Engineer: The target is a bacterial YhcH/YjgK/YiaL family protein, and the binder is a nanobody.
Target sequence: MILDSLENGSRYFPARSAMRAGLDFINKARAENPPDGRYDLDGENLYAIIQSYATAPVAEKLPESHRKYADIQSLLSGEEAIGWHPVEKLEVDTPYSEEKDIMFYRNAHGETLLLLVPGLFAVFYPHDAHKPGCSIDAPRDVRKIVVKVACP
Starting nanobody: QVQLVESGGGSVQAGGSLRLSCAASGRTVNKLTMAWFRQAPGKERENVAVIRRLSDYAYYAESVKGRFTISRDNAKNTVYLQMNSLKPEDTAVYYCAALKHIIVLERSEFWYDYWGQGTQVTVSS

Computed backbone of the complex, before any changes:
Amino acid sequence: MILDSLENGSRYFPARSAMRAGLDFINKARAENPPDGRYDLDGENLYAIIQSYATAPVAEKLPESHRKYADIQSLLSGEEAIGWHPVEKLEVDTPYSEEKDIMFYRNAHGETLLLLVPGLFAVFYPHDAHKPGCSIDAPRDVRKIVVKVACP
Amino acid sequence: QVQLVESGGGSVQAGGSLRLSCAASGRTVNKLTMAWFRQAPGKERENVAVIRRLSDYAYYAESVKGRFTISRDNAKNTVYLQMNSLKPEDTAVYYCAALKHIIVLERSEFWYDYWGQGTQVTVSS
């Protein structure tokens, strides 16, 4: 798991990597404010989704993970908390869906809440369970970019 | 495991009202995120409204805000779509859909696991 400022993004990934292309798209989107929707950066190997939603209470959500993709997440507007936990010792709630590339886990002790605001990015790998779209104190509207980077 | 059956569709003149029902079985509607989608002739299916599991929090598409209301009746295990001030552009087949979780992509049909058969709504000028 990574959480840092977008200004530090180049410290984590080689030039010309899929991860760098994803961060570059996030920075471009911050400047250009494109509409919500899907953006194919390299077919199914690299794409982004820009979406608008309201946050939900932490207690109403379960941690999720993906196997086929790593996530780069960054807000265009608003604020949210993202729960984080390593998947290693989590109990499965909903088995992996090959079609949707998702599984869900039961809530466990030791969850870390990451605060995400515009200007930051987070990376979640397949071994990172994450609970996105959580309210800090009340439901709030957010616009978020999720870049899906295919795992080898 | 979850089955959804829509009812309450029909024909109505512009400005009229209809209430759609979605009866669920196999799981309580309070433990499902429930949504209504619609598909007009020649158009792609679009989200109309969502009501999140374990809460009354609801989302509405911009085109229906203020006119449509999604609600849940746990005693009848049913979700409703109250449609007021109907317009000809509301003419579509309306589908009830369900998902076991709260997810951020709750407006995308791709994430919904359970679907009803659809019910026709026709709004004449």
């Amino acid at each position: 798991m990574i959480l840092d400022s977008l200004e530090n993004g180049s410290r984590y990934f080689p030039a010309r990597s899929a991860m760098r292309a994803g961060l570059d798209f996030i920075n471009k989107a911050r400047a250009e404010n494109p509409p919500d929707g899907r953006y194919d950066l390299d077919g199914e190997n690299l794409y982004a989704i820009i979406q608008s939603y309201a946050t939900a209470p932490v207690a109403e959500k379960l941690p999720e993970s993906h196997r086929k993709y790593a996530d780069i997440q960054s807000l265009l507007s608003g604020e949210e908390a993202i729960g984080w936990h390593p998947v290693e010792k989590l109990e499965v709630d909903t088995p992996y869906s090959e079609e949707k590339d998702i599984m869900f886990y039961r809530n466990a002790h030791g969850e870390t809440l990451l605060l995400l605001v515009p200007g930051l990015f987070a990376v979640f790998y397949p071994h990172d369970a994450h609970k996105p779209g959580c309210s800090i104190d009340a439901p709030r509207d957010v616009r978020k970019i999720v870049v899906k980077v295919a795992c080898p | 495991q979850v089955q959804l059956v829509e009812s309450g569709g029909g024909s109505v003149q512009a400005g009229g009202s209809l209430r759609l029902s979605c009866a669920a079985s196999g799981r309580t509607v309070n433990k499902l995120t429930m949504a209504w989608f619609r598909q007009a002739p020649g158009k792609e299916r679009e989200n109309v409204a969502v009501i999140r599991r374990l809460s009354d929090y609801a989302y509405y598409a911009e085109s229906v805000k203020g006119r449509f209301t999604i609600s849940r009746d746990n005693a009848k295990n049913t979700v409703y779509l109250q449609m007021n001030s109907l317009k000809p552009e509301d003419t579509a087949v309306y589908y009830c859909a369900a998902l076991k979780h709260i997810i951020v992509l709750e407006r995308s049909e791709f994430w919904y696991d359970y679907w009803g058969q659809g019910t026709q709504v026709t709004v004449s000028s």
Every structure here is computed and every verdict on binding is a prediction scored from a modelled interface, not a measurement; residue numbers simply count along each chain.

Engineer: The starting nanobody is the current lead. The first mutant is Y112L, near the end of the CDR3 loop. Which word fits its binding, stronger or weaker?

Analyst: Weaker, and by a wide margin, in the predictions. The lead's Y112 makes only marginal contact with the target's K100, while the model can't place L112 with confidence. The substitution removes an aromatic ring and a hydroxyl, but so slight a contact doesn't explain so large a drop. The starting design remains the lead.

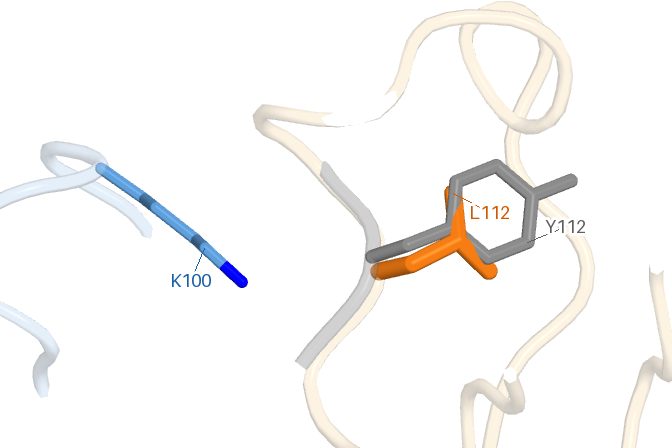
Y112L near target residue K100, with the old side chain in gray, the new one in orange and the target in blue. Dashes in these pictures mark polar contacts in a single prediction; the text goes by what most predictions agree on, which may be fewer bonds.

Engineer: Next is I102V, also in CDR3. What is the expected affinity change?

Analyst: None to speak of. I102 lies against the target's A56, E60 and K61, and its backbone hydrogen-bonds to K61. V102 keeps that backbone bond and the contacts with E60 and K61, losing only A56. Valine is one carbon smaller and just as greasy, which probably explains the small effect. The lead doesn't change.

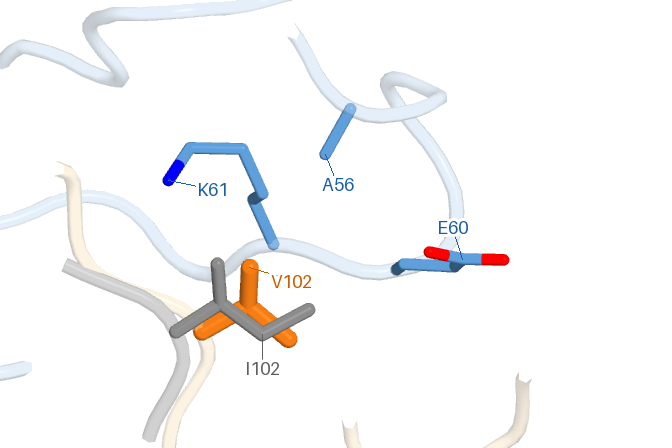
I102V beside target residues A56, E60 and K61.

Engineer: Then R107M, further along CDR3. Is it likely to make the binder stickier toward the target?

Analyst: No, it is predicted to be less sticky. In the lead, the side chain of R107 hydrogen-bonds to the backbone of the target's S52. M107 has no lasting contact with the target. Methionine's side chain can't replace arginine's charged hydrogen-bonding group, a likely reason for the loss. R107 stays.

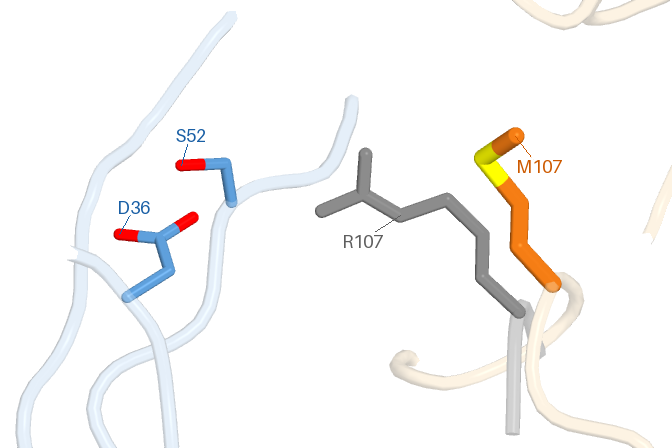
R107M with target residues D36 and S52.

Engineer: The next mutant is V104Y, in the middle of CDR3. Does it affect how the binder binds?

Analyst: It doesn't appear to; predicted binding is about level. V104 sits against the target's Y53 and P132. Y104 keeps Y53, swaps P132 for G133, and its side chain hydrogen-bonds to the backbone of A56 and G133. Elsewhere, the binder's R52 loses its bond to T55, I102 its contact with A56, and L105 its contact with Q51. Those gains and losses may roughly cancel. V104 stays in the lead.

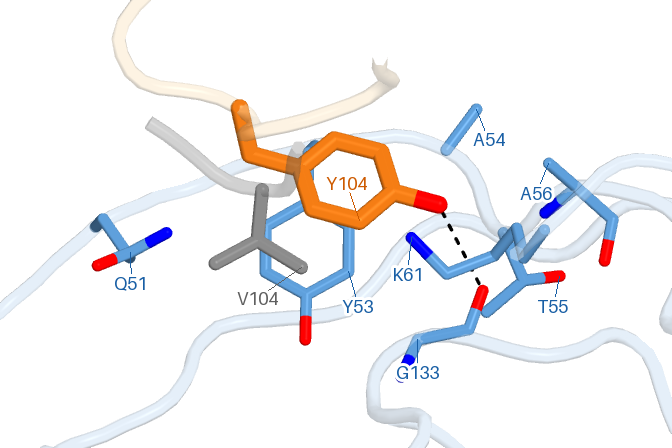
V104Y with target residues Q51, Y53, A54, T55, A56, K61 and G133.

Engineer: Now CDR2, with L54Y. Should I expect a boost?

Analyst: No, expect a decline, according to the predictions. Both L54 and Y54 only graze the target's E60, and the binder's Y59 even picks up a contact with A54. The contacts therefore don't explain the result. The lead keeps L54.

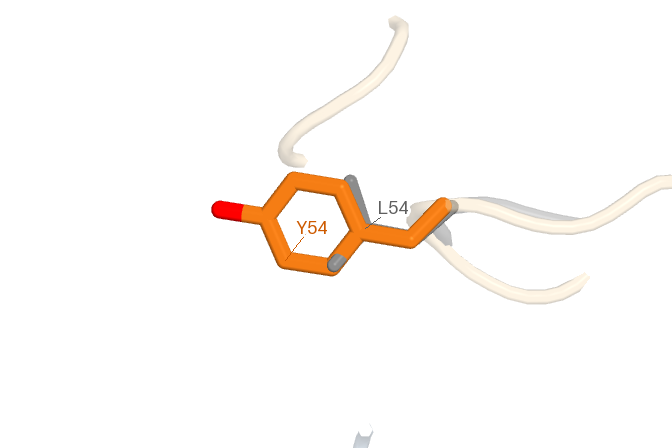
L54Y, with no target residue close enough to be drawn.

Engineer: The same position again, this time as L54W. Does it improve binding?

Analyst: No, it is predicted to make binding worse. Unlike the tyrosine, W54 does settle against the target's E60, so extra contact alone isn't enough. Both aromatic replacements lose, which may mean that a large ring fits poorly here. L54 stays.

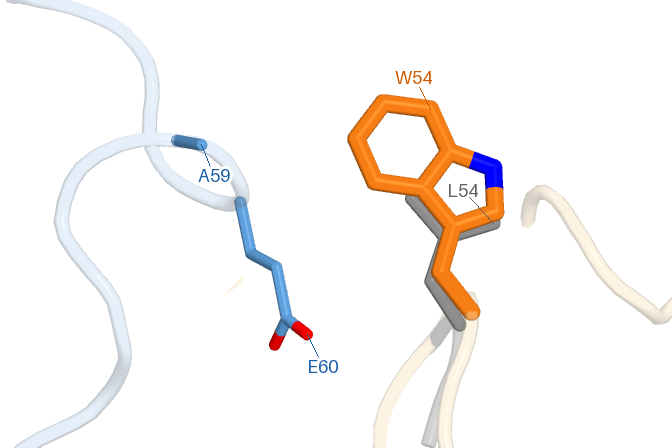
L54W with target residues A59 and E60.

Engineer: Back to CDR3 for S108D. Stronger or weaker?

Analyst: Stronger, in the predictions. Neither S108 nor D108 has a lasting contact with the target. The substitution adds a negative charge, but nothing in the modelled contacts shows how that helps. S108D is carried forward as the current lead.

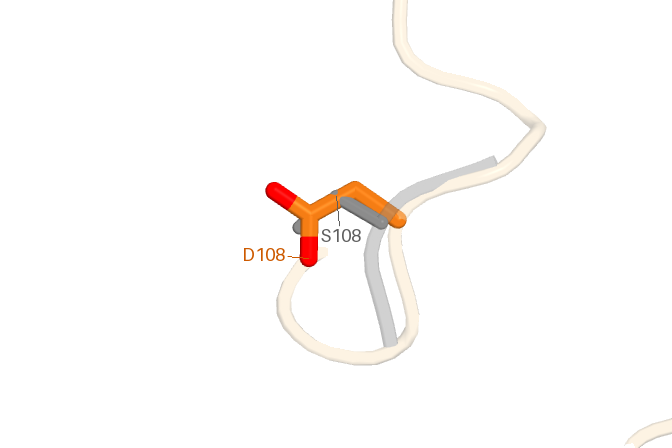
S108D, with no target residue close enough to be drawn.

Engineer: On that lead, R52N in CDR2. What is the expected affinity change?

Analyst: A large decrease. The side chain of R52 hydrogen-bonds to the backbone of the target's A54 and T55. N52 loses both bonds and only brushes E60, although the binder's Y57 gains a contact with P139. Asparagine is polar but much shorter, so it probably can't do arginine's job. The lead keeps R52.

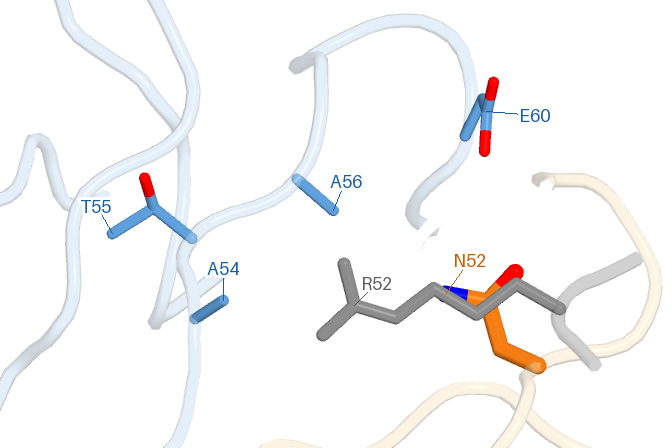
R52N with target residues A54, T55, A56 and E60.

Engineer: What about R52I? Is that likely to be stickier?

Analyst: No, it is likely to be much less sticky, by the same kind of prediction. The hydrogen bonds to A54 and T55 are again at stake, and the model finds no trustworthy placement for I52. Isoleucine's side chain can't hydrogen-bond at all, which fits the loss. R52 stays once more.

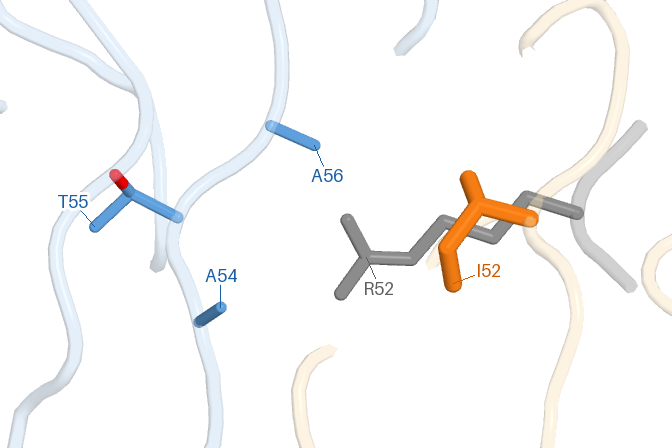
R52I with target residues A54, T55 and A56.

Engineer: A triple mutant in CDR3 follows: H101I, I103W and R107S. Does it affect how the binder binds?

Analyst: It seems to: predicted binding weakens sharply. In the lead, H101 hydrogen-bonds to the target's T94 and touches F104, I103 also rests on F104, and R107 bonds to the backbone of S52. None of the three replacements is placed reliably. Losing R107 may contribute, since R107M was worse by itself, but the three effects can't be separated. The lead stands.

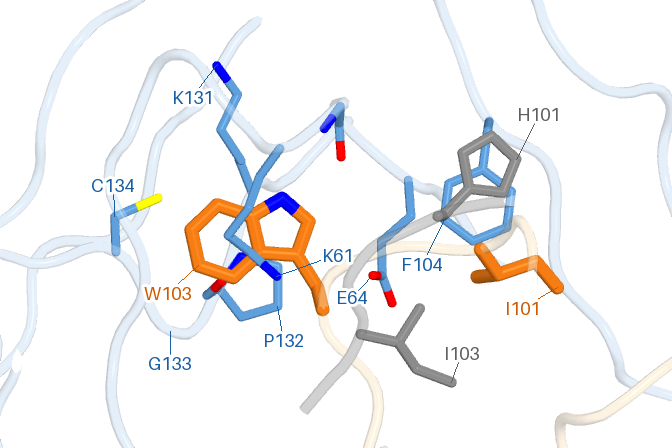
H101I and I103W, laid onto the earlier design's pose, with target residues K61, L62, E64, F104, K131, P132, G133 and C134.

Engineer: Another triple: D56G in CDR2, with V104T and L105G in CDR3. Should I expect a boost?

Analyst: Yes, a boost is predicted. T104 keeps V104's contacts with the target's Y53 and P132 and adds a hydrogen bond to Q51, a plausible benefit of its hydroxyl. L105 rested on Q51, whereas G105 just grazes it. Position 56 has no lasting contact either way. Elsewhere in the binder, Y57 gains P139 and F110 loses E99. No single substitution can claim the credit, so all three go forward in the new lead.

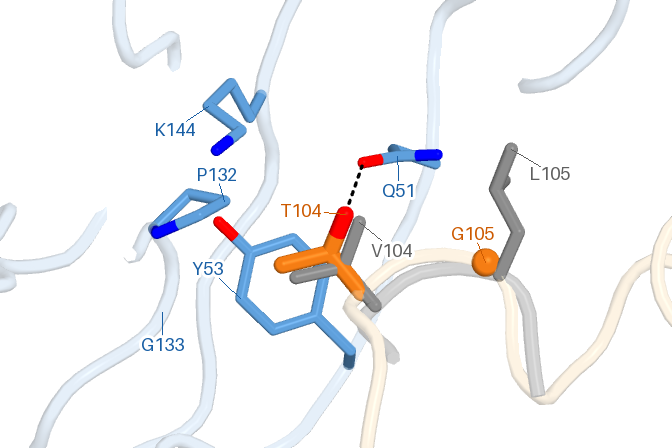
V104T and L105G with target residues Q51, Y53, P132, G133 and K144.

Engineer: N30S is the first mutant in CDR1. Does it improve binding?

Analyst: No, it is predicted to be roughly neutral. Neither N30 nor S30 holds a lasting contact with the target, so swapping one small polar residue for another probably matters little. The lead keeps N30.

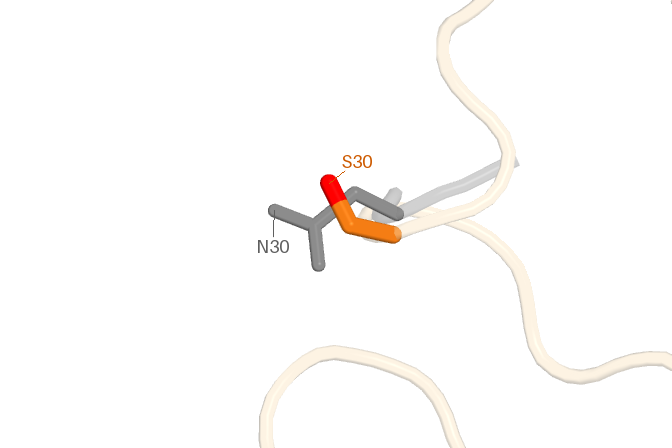
N30S, with no target residue close enough to be drawn.

Engineer: Three CDR3 substitutions together: I103F, G105N and R107A. Stronger or weaker?

Analyst: Weaker, in the predictions, despite several new contacts. F103 keeps the target's F104 and adds I102, and N105 rests on Q51. In CDR2, R53 and S55 gain hydrogen bonds to E60, and L54 now touches it. A107, however, loses even the slight contact that R107 has with S52 in this lead. That loss may matter, as R107M also fared worse, but the group hides each share. The lead is unchanged.

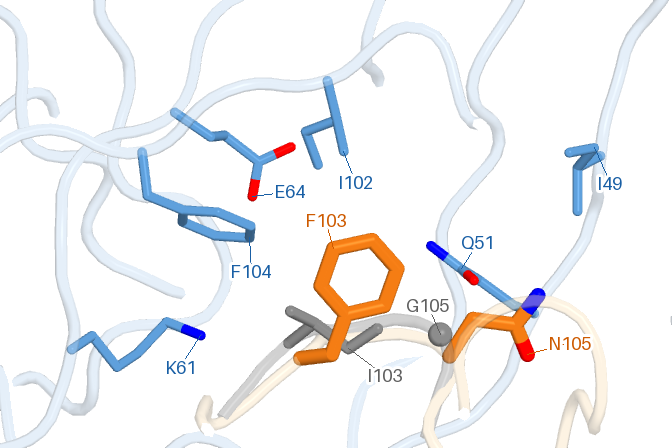
I103F and G105N with target residues I49, Q51, K61, E64, I102 and F104.

Engineer: In CDR2, A58T. What is the expected affinity change?

Analyst: An increase. Neither A58 nor T58 has a lasting contact with the target. The visible change is in CDR3, where the backbone of Y112 now hydrogen-bonds to the target's K100. That bond may help, though the contacts don't show how T58 would bring it about. A58T joins the lead.

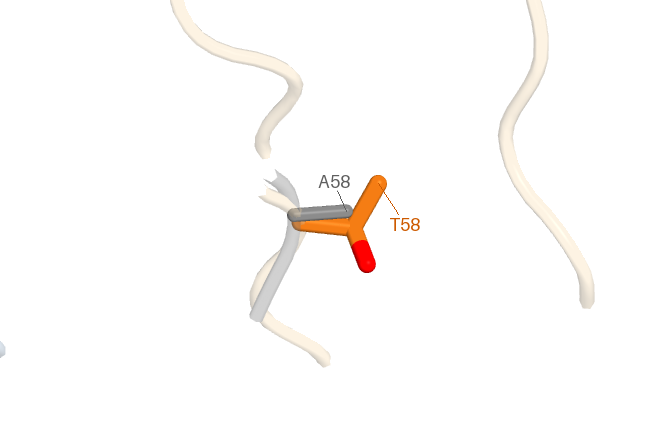
A58T, with no target residue close enough to be drawn.

Engineer: Now R52V and Y57D in CDR2, with F110V in CDR3. Is this mutant likely to be stickier?

Analyst: No, it is predicted to be far less sticky. R52 hydrogen-bonds to the backbone of the target's A54 and T55, Y57 sits on A54 and P139, and F110 covers K100. The model places none of the replacements with confidence. Valine can't supply R52's hydrogen bonds, and N and I both failed there alone, so R52V is a likely contributor. The other two can't be judged separately. The lead holds.

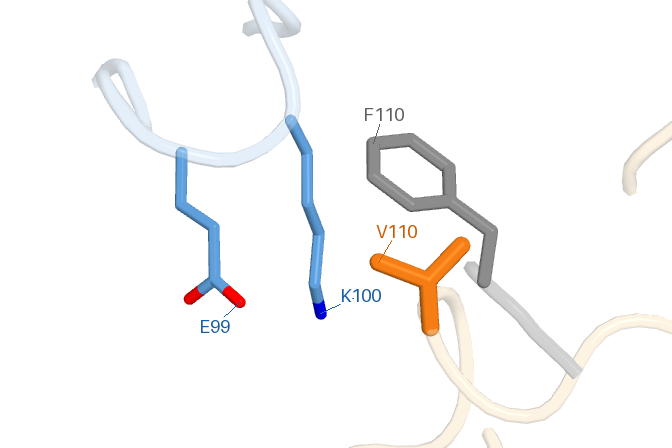
F110V with target residues E99 and K100.

Engineer: And S55D in CDR2 with I102V and T104V in CDR3. Does this mutant affect how the binder binds?

Analyst: It seems to: predicted binding weakens. D55 touches the target's P57 and its backbone bonds to E60, but its negative charge lies close to E60's own. V102 keeps K61 and loses E60; V104 keeps Y53 and P132 but loses the hydrogen bond to Q51. The Y112 bond to K100 also disappears, while R52, L54 and Y59 gain contacts. Repulsion at E60 and the lost Q51 bond are plausible causes, but not separable ones. This mutant isn't carried forward.

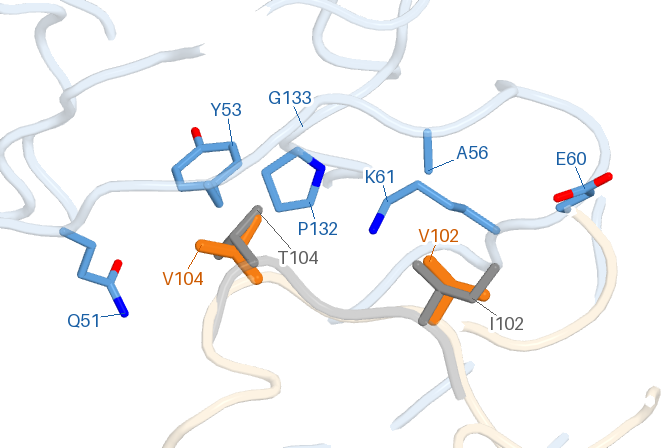
I102V and T104V with target residues Q51, Y53, A56, E60, K61, P132 and G133.

Engineer: So which design finishes on top?

Analyst: The lead set by A58T. It carries S108D, D56G, V104T, L105G and A58T, and is predicted to bind far better than the starting nanobody.
Final sequence: QVQLVESGGGSVQAGGSLRLSCAASGRTVNKLTMAWFRQAPGKERENVAVIRRLSGYTYYAESVKGRFTISRDNAKNTVYLQMNSLKPEDTAVYYCAALKHIITGERDEFWYDYWGQGTQVTVSS

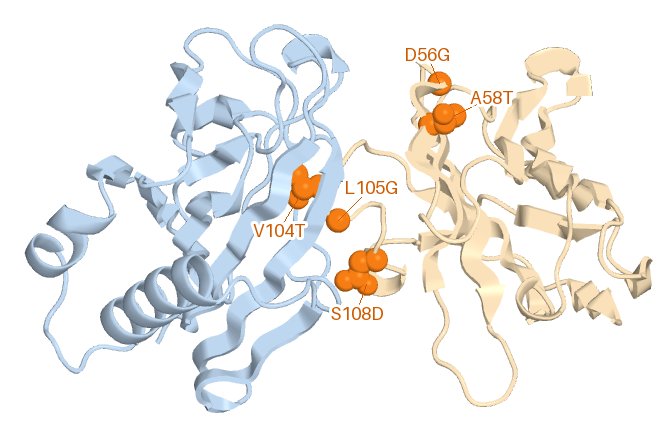
The whole final complex, with the target in pale blue, the binder in pale orange and the side chains that differ from the start as orange spheres.

Engineer: What does this target want from a binder?

Analyst: The predictions favor a long, hydrogen-bonding side chain at binder position 52, reaching the backbone of the target's A54 and T55. Arginine does this; N and I lose heavily alone, and V loses within a group. Arginine is also favored at 107, near S52: M is worse alone, and S and A appear only in losing groups.

Position 102 suits a greasy, branched side chain beside E60 and K61, with I and V about equal when tested alone. Position 104 is tolerant: V and Y score alike, and T, which can also bond to Q51, arrives in a winning group. Around K100, the final model uses F110, W111, the backbone of Y112 and a salt bridge from D113. Of these, only Y112 is tested alone, and leucine there is strongly disfavored.

H101 and I103 meet F104, and Y57 meets A54 and P139. Keeping them is the cautious choice, since their replacements were tried only in losing groups. Avoid Y or W at 54, and be wary of an acid at 55, close to E60. Finally, D108 and T58 are favored without touching the target, so contacts alone don't capture everything the predictions reward.